Side-chain changes in a minibinder against an MmgE/PrpD family protein

The target is an MmgE/PrpD family protein from a Deltaproteobacteria bacterium, and the sequence used here may be one domain of it.

Target sequence: MPDVLHVPPHTEGLTEDQVGDIGLMGLCAFAAGDNVMTGLCARALNPNITTSQRDWARVMLLAALDHLRSSPPPAPTITAKITARGPRSTVPNNAGAVDATVYVDGRHVGDCTLLPRQYDGRLDVWGELDHWADDSLRTALDAGTLSADDVVEAVIAADR

The site combines a largely nonpolar helical surface with loops, including the target's N-terminal stretch. The binder is a 63-residue minibinder that meets it with two helices.

Starting binder: DLRKLKNLKRKAMKRYKKMIKELKEEAENSENPEKILKEIKFEEAFFSFMFKILDKKIEELEQ

The predicted pose of the binder on its target:
């Protein structure tokens, strides 16, 4: 009894890396609401369509991936500006505390407070996300616009 | 990076659960539920596969 919906996605003809790229691209597109790209990724792995239909979807997707590798979108520039230190900061009991504003491509995305690590004094995030990042910065971090590591490195660079 | 992949999983899973719930409700109210139930099975298999790929990537970065 052929039930093609119980057959796993059709990956024959693709490398393991290509399958991973298509799967990740499909989830990214789906999360963003890009139904065209989501559908293309589904067709590239769909066991219930003809090989020709699958191959056309794969050609389009692999060409798009090759284009991105040849012309990668520029990485956003993450910068910070120090606004207060130590007793004047949001954490006045920590002499090494640093308040900063954070920018993505020159746009202010939110504010944070970093503390020196006990072992080496390096500025870092601390506690839960709402302890060191304001609401706006938390929104940007949740959206994936920047990472906590990006914030830390930008503040450290600005602190010098 | 790891945090971006975890955020992607959370957003995608939330949207996926909503999509499946809406398809199941549509099937309950449809004169021809067989087509909709077949679509649900396809979507479940496809997304399970994609989440497995994402989970593998997350696991690799945590190591």
């Amino acid at each position: 009894m052929p039930d093609v919906l119980h057959v796993p996605p059709h990956t024959e003809g693709l490398t393991e890396d290509q399958v991973g790229d298509i799967g990740l691209m499909g989830l990214c597109a789906f999360a963003a609401g890009d139904n065209v790209m989501t559908g293309l990724c589904a067709r590239a792995l769909n066991p219930n369509i003809t090989t020709s239909q699958r191959d056309w979807a794969r050609v389009m997707l692999l060409a798009a991936l090759d284009h991105l590798r040849s012309s990668p979108p520029p990485a956003p520039t993450i910068t910070a500006k120090i606004t207060a230190r130590g007793p004047r900061s949001t954490v006045p009991n920590n002499a090494g505390a640093v308040d900063a504003t954070v920018y993505v491509d020159g746009r202010h995305v939110g504010d944070c407070t970093l503390l020196p690590r006990q072992y080496d004094g390096r500025l870092d995030v601390w506690g839960e996300l709402d302890h060191w990042a304001d609401d706006s910065l938390r929104t940007a971090l949740d959206a994936g616009t920047l990472s906590a590591d990006d914030v830390v490195e930008a503040v450290i660079a600005a602190d010098r | 990076d790891l945090r971006k992949l975890k955020n992607l999983k959370r957003k995608a899973m939330k949207r996926y659960k909503k999509m499946i719930k809406e398809l199941k409700e549509e099937a309950e109210n449809s004169e021809n539920p067989e087509k909709i139930l077949k679509e649900i099975k396809f979507e479940e298999a496809f997304f399970s596969f994609m989440f497995k790929i994402l989970d593998k990537k997350i696991e690799e970065l945590e190591q």

The target's helices contribute residues such as V19, G23, L24, L27, F30 and A42, while its loops supply M1, L5, V7 and N46, among others. All structures and outcomes here are predicted by computation, and none has been measured. Each mutant is made from, and compared with, the best design so far, called the reference.

The first mutant is F51S, in binder helix 2, where the phenylalanine rests against target L27. It ranks lower than the starting design, and the calculation cannot place it on the target with confidence. Serine is small and polar, so it probably leaves bare a nonpolar surface that the ring covered.

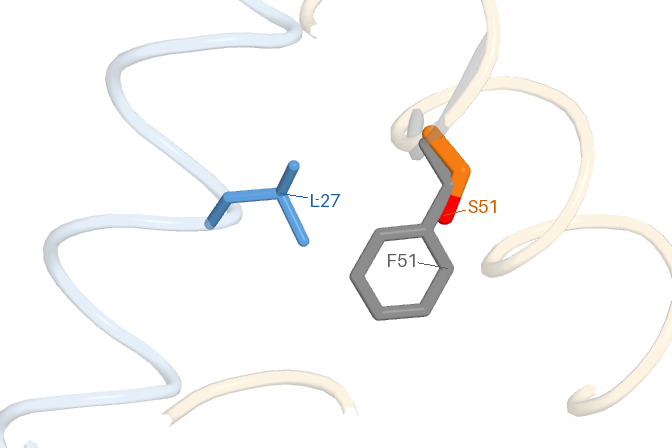
F51S laid onto the earlier pose beside target L27, with the old side chain in gray, the new one in orange and the target in blue. Each close-up shows one of several predicted models, with close polar atoms joined by dashes; the text goes by what most predictions agree on, which may be fewer bonds.

L54I alters another helix 2 residue that touches target L27. The change is expected to hurt, and no reliable pose emerges. Isoleucine is as hydrophobic as leucine but branches closer to the backbone, which may suit both the helix and the contact less well.

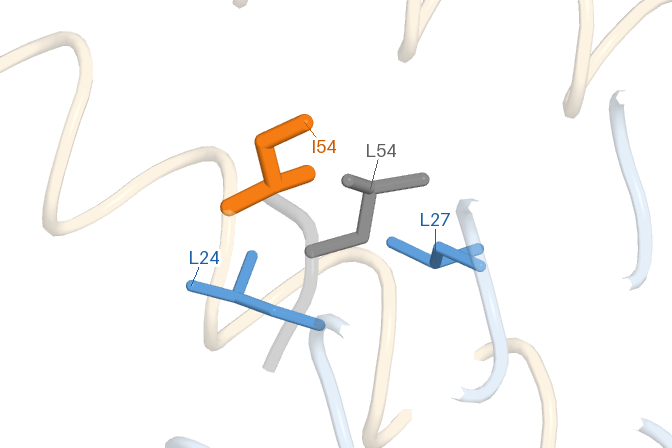
L54I with target L24 and L27.

F42Y/A45S changes two helix 2 residues facing the target's loops. Binder F42 lies against target L5 and N46, while binder A45 only grazes that leucine. The pair is favored by the calculation and becomes the reference. Y42 hydrogen bonds to target N46, and S45 sits against target H6 and V7, bonding to the backbone of V7. Hydroxyl groups plausibly suit the exposed polar groups of these loops, though neither change can be credited alone.

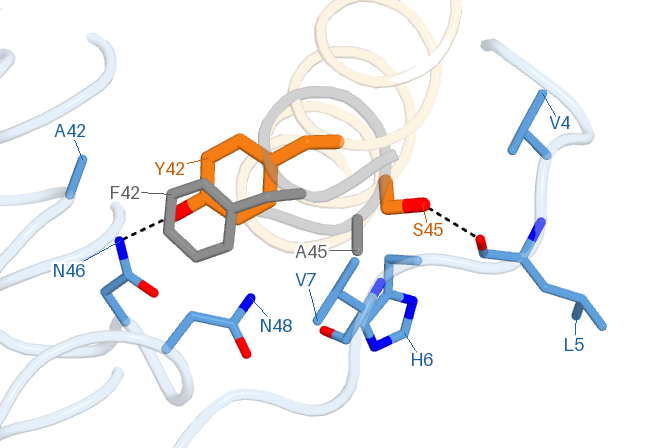
F42Y/A45S with target L5, H6, V7, N46 and their neighbors.

M50L replaces a helix 2 methionine that lies over target G26 and L27. The predicted effect is positive, and the change is kept. L50 now covers target G23 and L27. Glycine leaves a shallow hollow on a helix, which the more compact, less flexible leucine may fill better. Contacts also move elsewhere: binder R3 reaches target A148, F49 trades target L45 for T11, and S45 loosens from target H6 and V7.

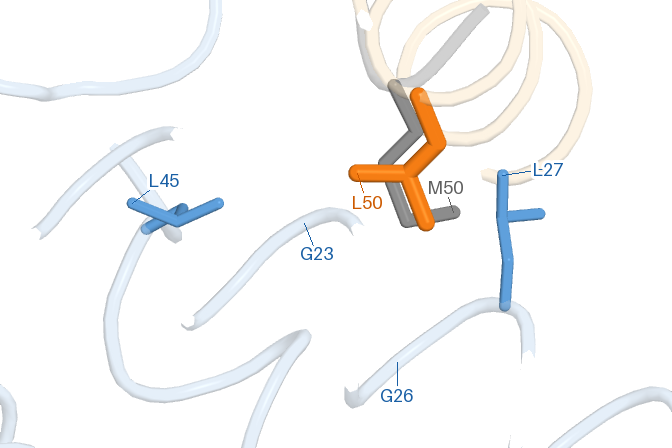
M50L with target G23, G26, L27 and L45.

F47Y adds a hydroxyl to the helix 2 ring that meets target L27 and F30. This mutant ranks higher and takes over as the reference, which now carries F42Y/A45S/F47Y/M50L. The tyrosine keeps the same partners, and binder R3 loses touch with target A148. With no new hydrogen bond in the model, the contacts do not explain the gain.

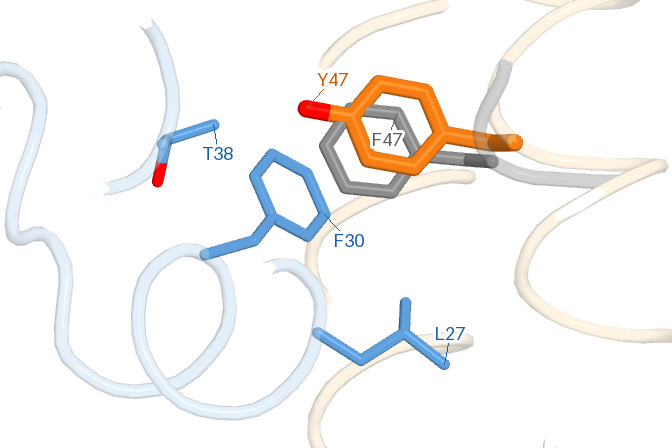
F47Y with target L27, F30 and T38.

R10L/A12H falls in helix 1. Binder R10 has no lasting contact with the target, and A12 just brushes target L27, F30 and A31. The calculation strongly disfavors the pair and finds no dependable placement for it. Histidine may be too large for the space around the alanine, but the loss of the charged arginine could also contribute.

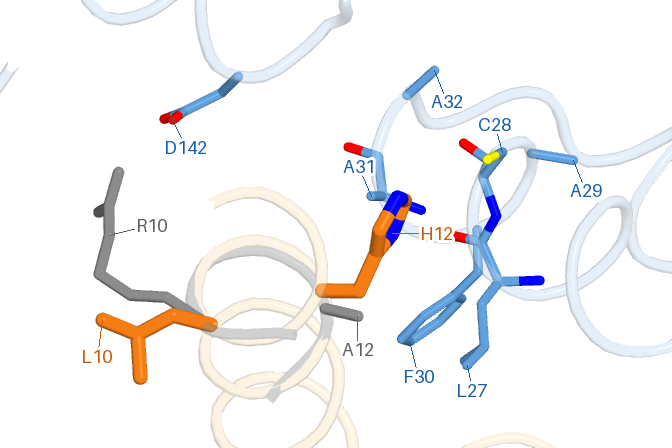
R10L/A12H laid onto the earlier pose, with target L27, F30, A31 and nearby residues.

K4M, near the start of helix 1, replaces a lysine that makes no steady contact with the target. It ranks lower than the reference. The methionine finds no partner either, so direct contacts offer no explanation. Trading an exposed charge for a nonpolar group might affect the binder's own helix or its overall electrostatics.

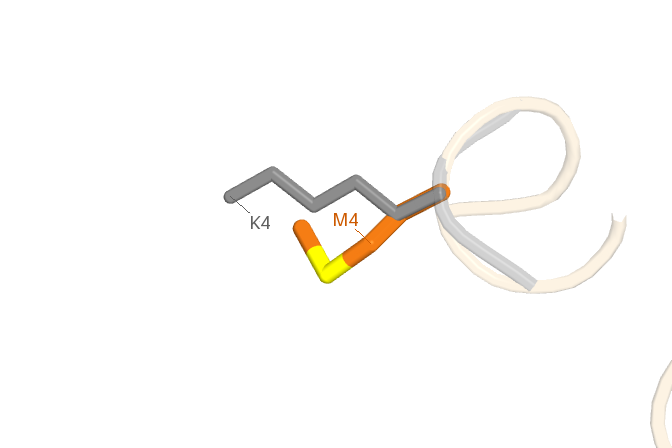
K4M with the old binder laid onto the new pose and no target residue near enough to draw.

R15H changes the helix 1 arginine that lies along target F30 and A31 and hydrogen bonds to the backbone of F30. The predicted effect is strongly negative, and the mutant's position on the target is uncertain. Histidine is much shorter and probably cannot reach the same backbone carbonyl.

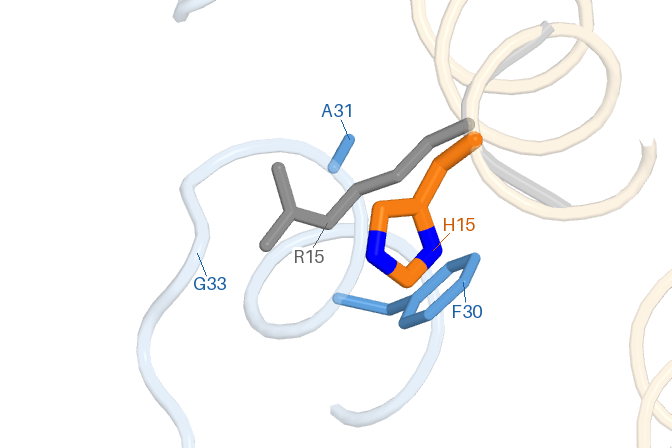
R15H laid onto the earlier pose, with target F30, A31 and G33.

Y47F/L54I combines two helix 2 changes. In the reference, Y47 touches target L27 and F30, and L54 touches target L24 and L27. The combination is disfavored by the calculation. F47 holds on to F30 but loses L27, while I54 keeps both leucine partners. The cost cannot be divided between them, although it agrees with the earlier single changes, which favor tyrosine at 47 and leucine at 54.

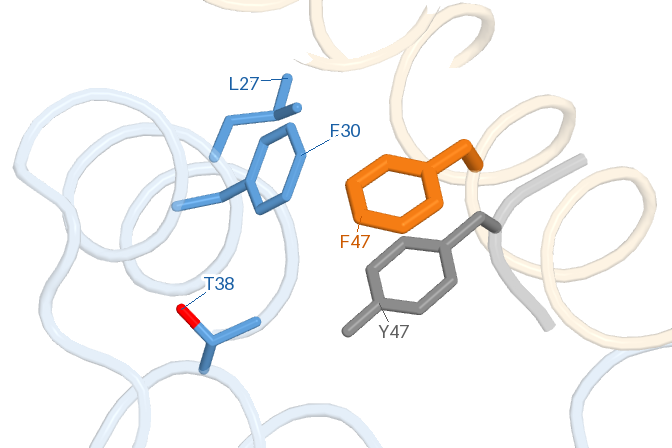
The Y47F change of this pair, with target L27, F30 and T38.

Y42G removes a helix 2 side chain that, in the current reference, rests on target M1. The ranking is essentially unchanged, and the tyrosine stays. Glycine makes no lasting contact, while binder F46 picks up target C41. The ring appears dispensable in this background, perhaps because a chain end is a mobile partner and its earlier bond to target N46 is already absent.

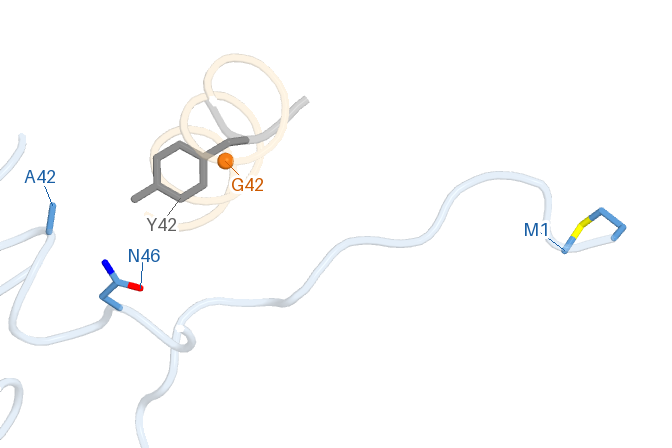
Y42G with target M1, A42 and N46.

L8M alters the helix 1 leucine that sits on target L27 and C28. It is expected to hurt considerably. Methionine touches the same residues, and binder F46 and I53 even add contacts with target L45 and L24, respectively. The contacts therefore do not account for the drop, though branched leucine may fit more snugly than a flexible, unbranched chain.

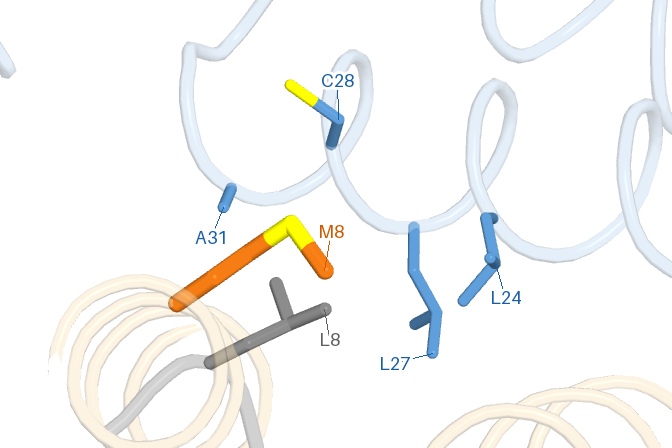
L8M with target L24, L27, C28 and A31.

F51I returns to the helix 2 phenylalanine beside target L27. This mutant ranks far lower, with no trustworthy model of the complex. Since both serine and isoleucine are disfavored here, nonpolar character alone seems insufficient, and the reach or flat face of the ring probably matters.

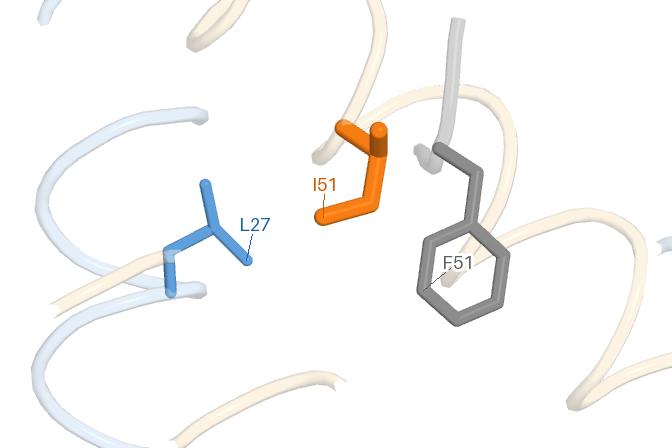
F51I with target L27.

Y16I replaces the helix 1 tyrosine that leans against target F30. The predicted effect is large and negative, and the binder no longer settles into a clear pose. A shorter, branched side chain likely gives up the ring-to-ring contact and may also disturb packing between the binder's helices.

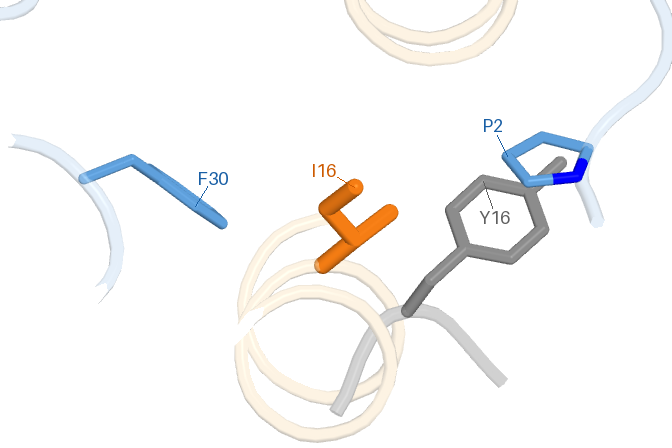
Y16I with target P2 and F30.

S45L enlarges a helix 2 serine that now makes only light contact with target L5 and V7. The calculation disfavors it heavily. The binder shifts, and the leucine merely skims target H6, V7 and P9. There seems to be little room for bulk against this loop, and leucine has no hydroxyl to offer its backbone.

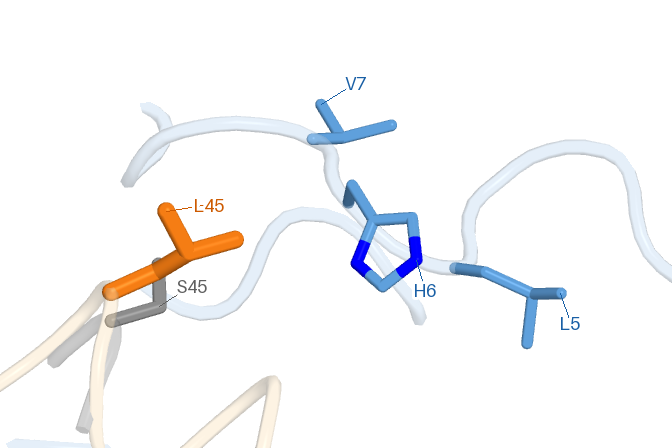
S45L with target L5, H6 and V7.

L54Y puts an aromatic ring in place of the helix 2 leucine that meets target L24 and L27. It ranks far below the reference and yields no convincing pose. Tyrosine may be too large for the spot. Taken with the isoleucine result, this suggests a position that selects for leucine's particular shape.

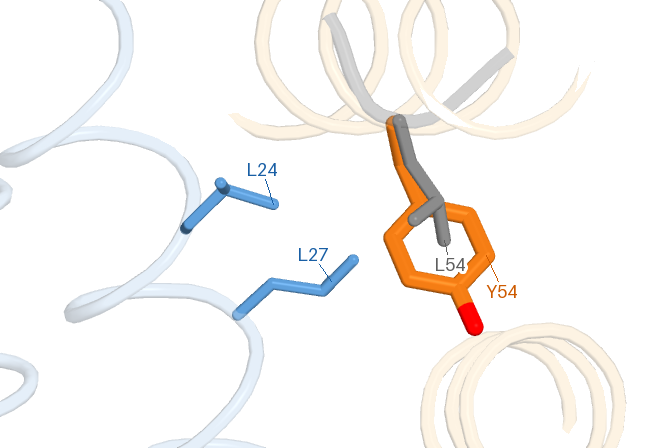
L54Y with target L24 and L27.

R15M revisits the helix 1 arginine, with its packing on target F30 and A31 and its bond to the F30 backbone. The change is expected to hurt badly. Methionine preserves the packing on both residues but cannot make the hydrogen bond. Along with R15H, this points to arginine's long reach and charged, hydrogen-donating tip as the likely requirements.

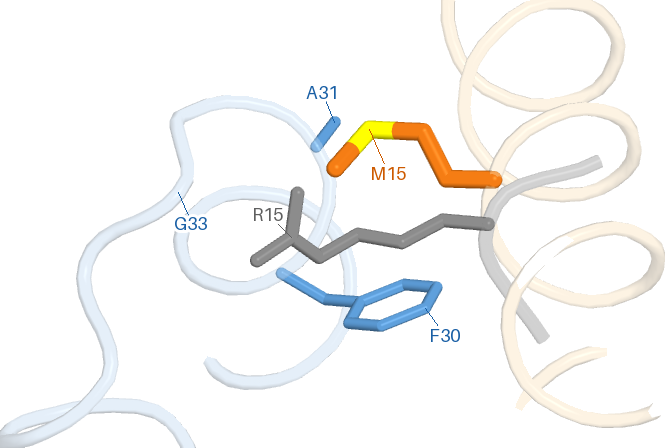
R15M with target F30, A31 and G33.

K41A shortens a helix 2 lysine that touches target L5. The predicted effect is neutral, and the reference keeps its lysine. Alanine has no steady partner, which suggests that this peripheral contact contributes little.

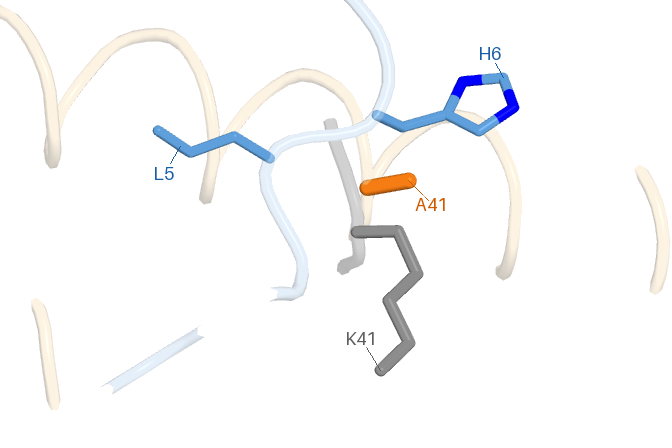
K41A with target L5 and H6.

F46H replaces the helix 2 phenylalanine that rests on target A42. It is expected to help and becomes the reference. Histidine keeps that contact, but the pose shifts, bringing binder M13 and Y16 against target M1 and binder Y42 against target V7. The smaller, more polar ring may let the binder settle closer to the target's N-terminal stretch, so the benefit could arise away from the changed residue.

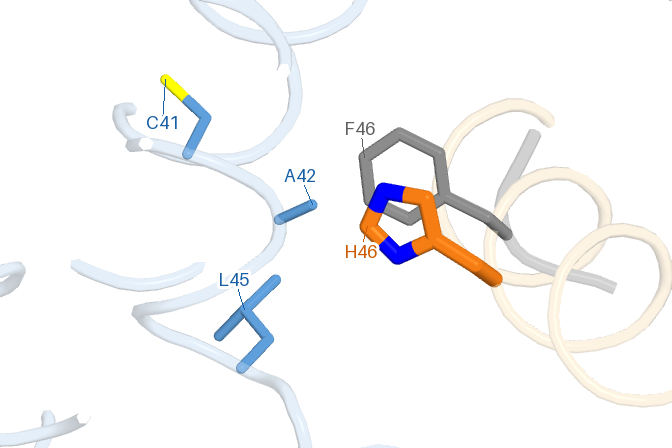
F46H with target C41, A42 and L45.

The best design overall is this last mutant, carrying F42Y/A45S/F46H/F47Y/M50L, all in helix 2. It ranks far higher than the starting design, and its predicted interface is confident.

Final binder: DLRKLKNLKRKAMKRYKKMIKELKEEAENSENPEKILKEIKYEESHYSFLFKILDKKIEELEQ

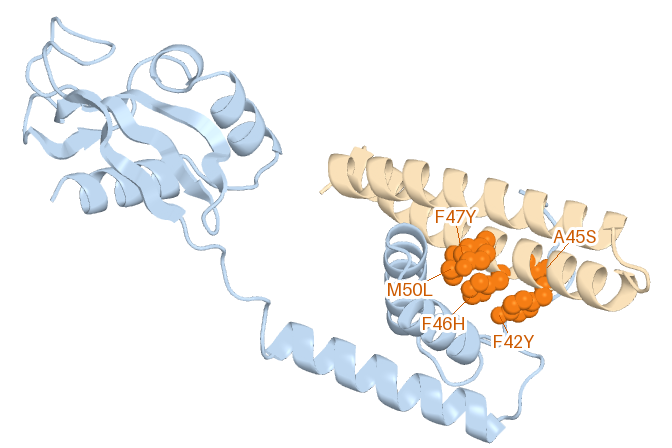
The final complex, with the target in pale blue, the binder in pale orange and the side chains that differ from the start as orange spheres.

The predictions favor a closely fitted nonpolar cover over target L27 and F30. Around L27, they prefer leucine at binder positions 8, 50 and 54, tyrosine at 47 and phenylalanine at 51. At target F30, they prefer the ring of binder Y16 and an arginine at 15 that can reach the backbone. Binder M19, F49 and I53 extend the modelled nonpolar surface, and K56 forms a salt bridge with target E16, but these positions remain untested.

Toward the target's loops and A42, the favored side chains are smaller or more polar. Histidine is preferred to phenylalanine at binder position 46, and serine to leucine at 45. In the final model, S45 bonds to the backbone of target H6 and V7, and the untested binder S48 to that of target P2. Binder positions 41 and 42 look tolerant, at least before the shift that accompanies F46H.

The calculations argue against removing the rings at binder positions 16 and 51, replacing R15, or adding bulk at 45, 54 and possibly 12. They also disfavor methionine in place of the exposed binder K4. Swaps among nonpolar residues deserve particular care, since methionine at 8 and isoleucine at 54 rank lower even in models where they touch the same target residues as leucine.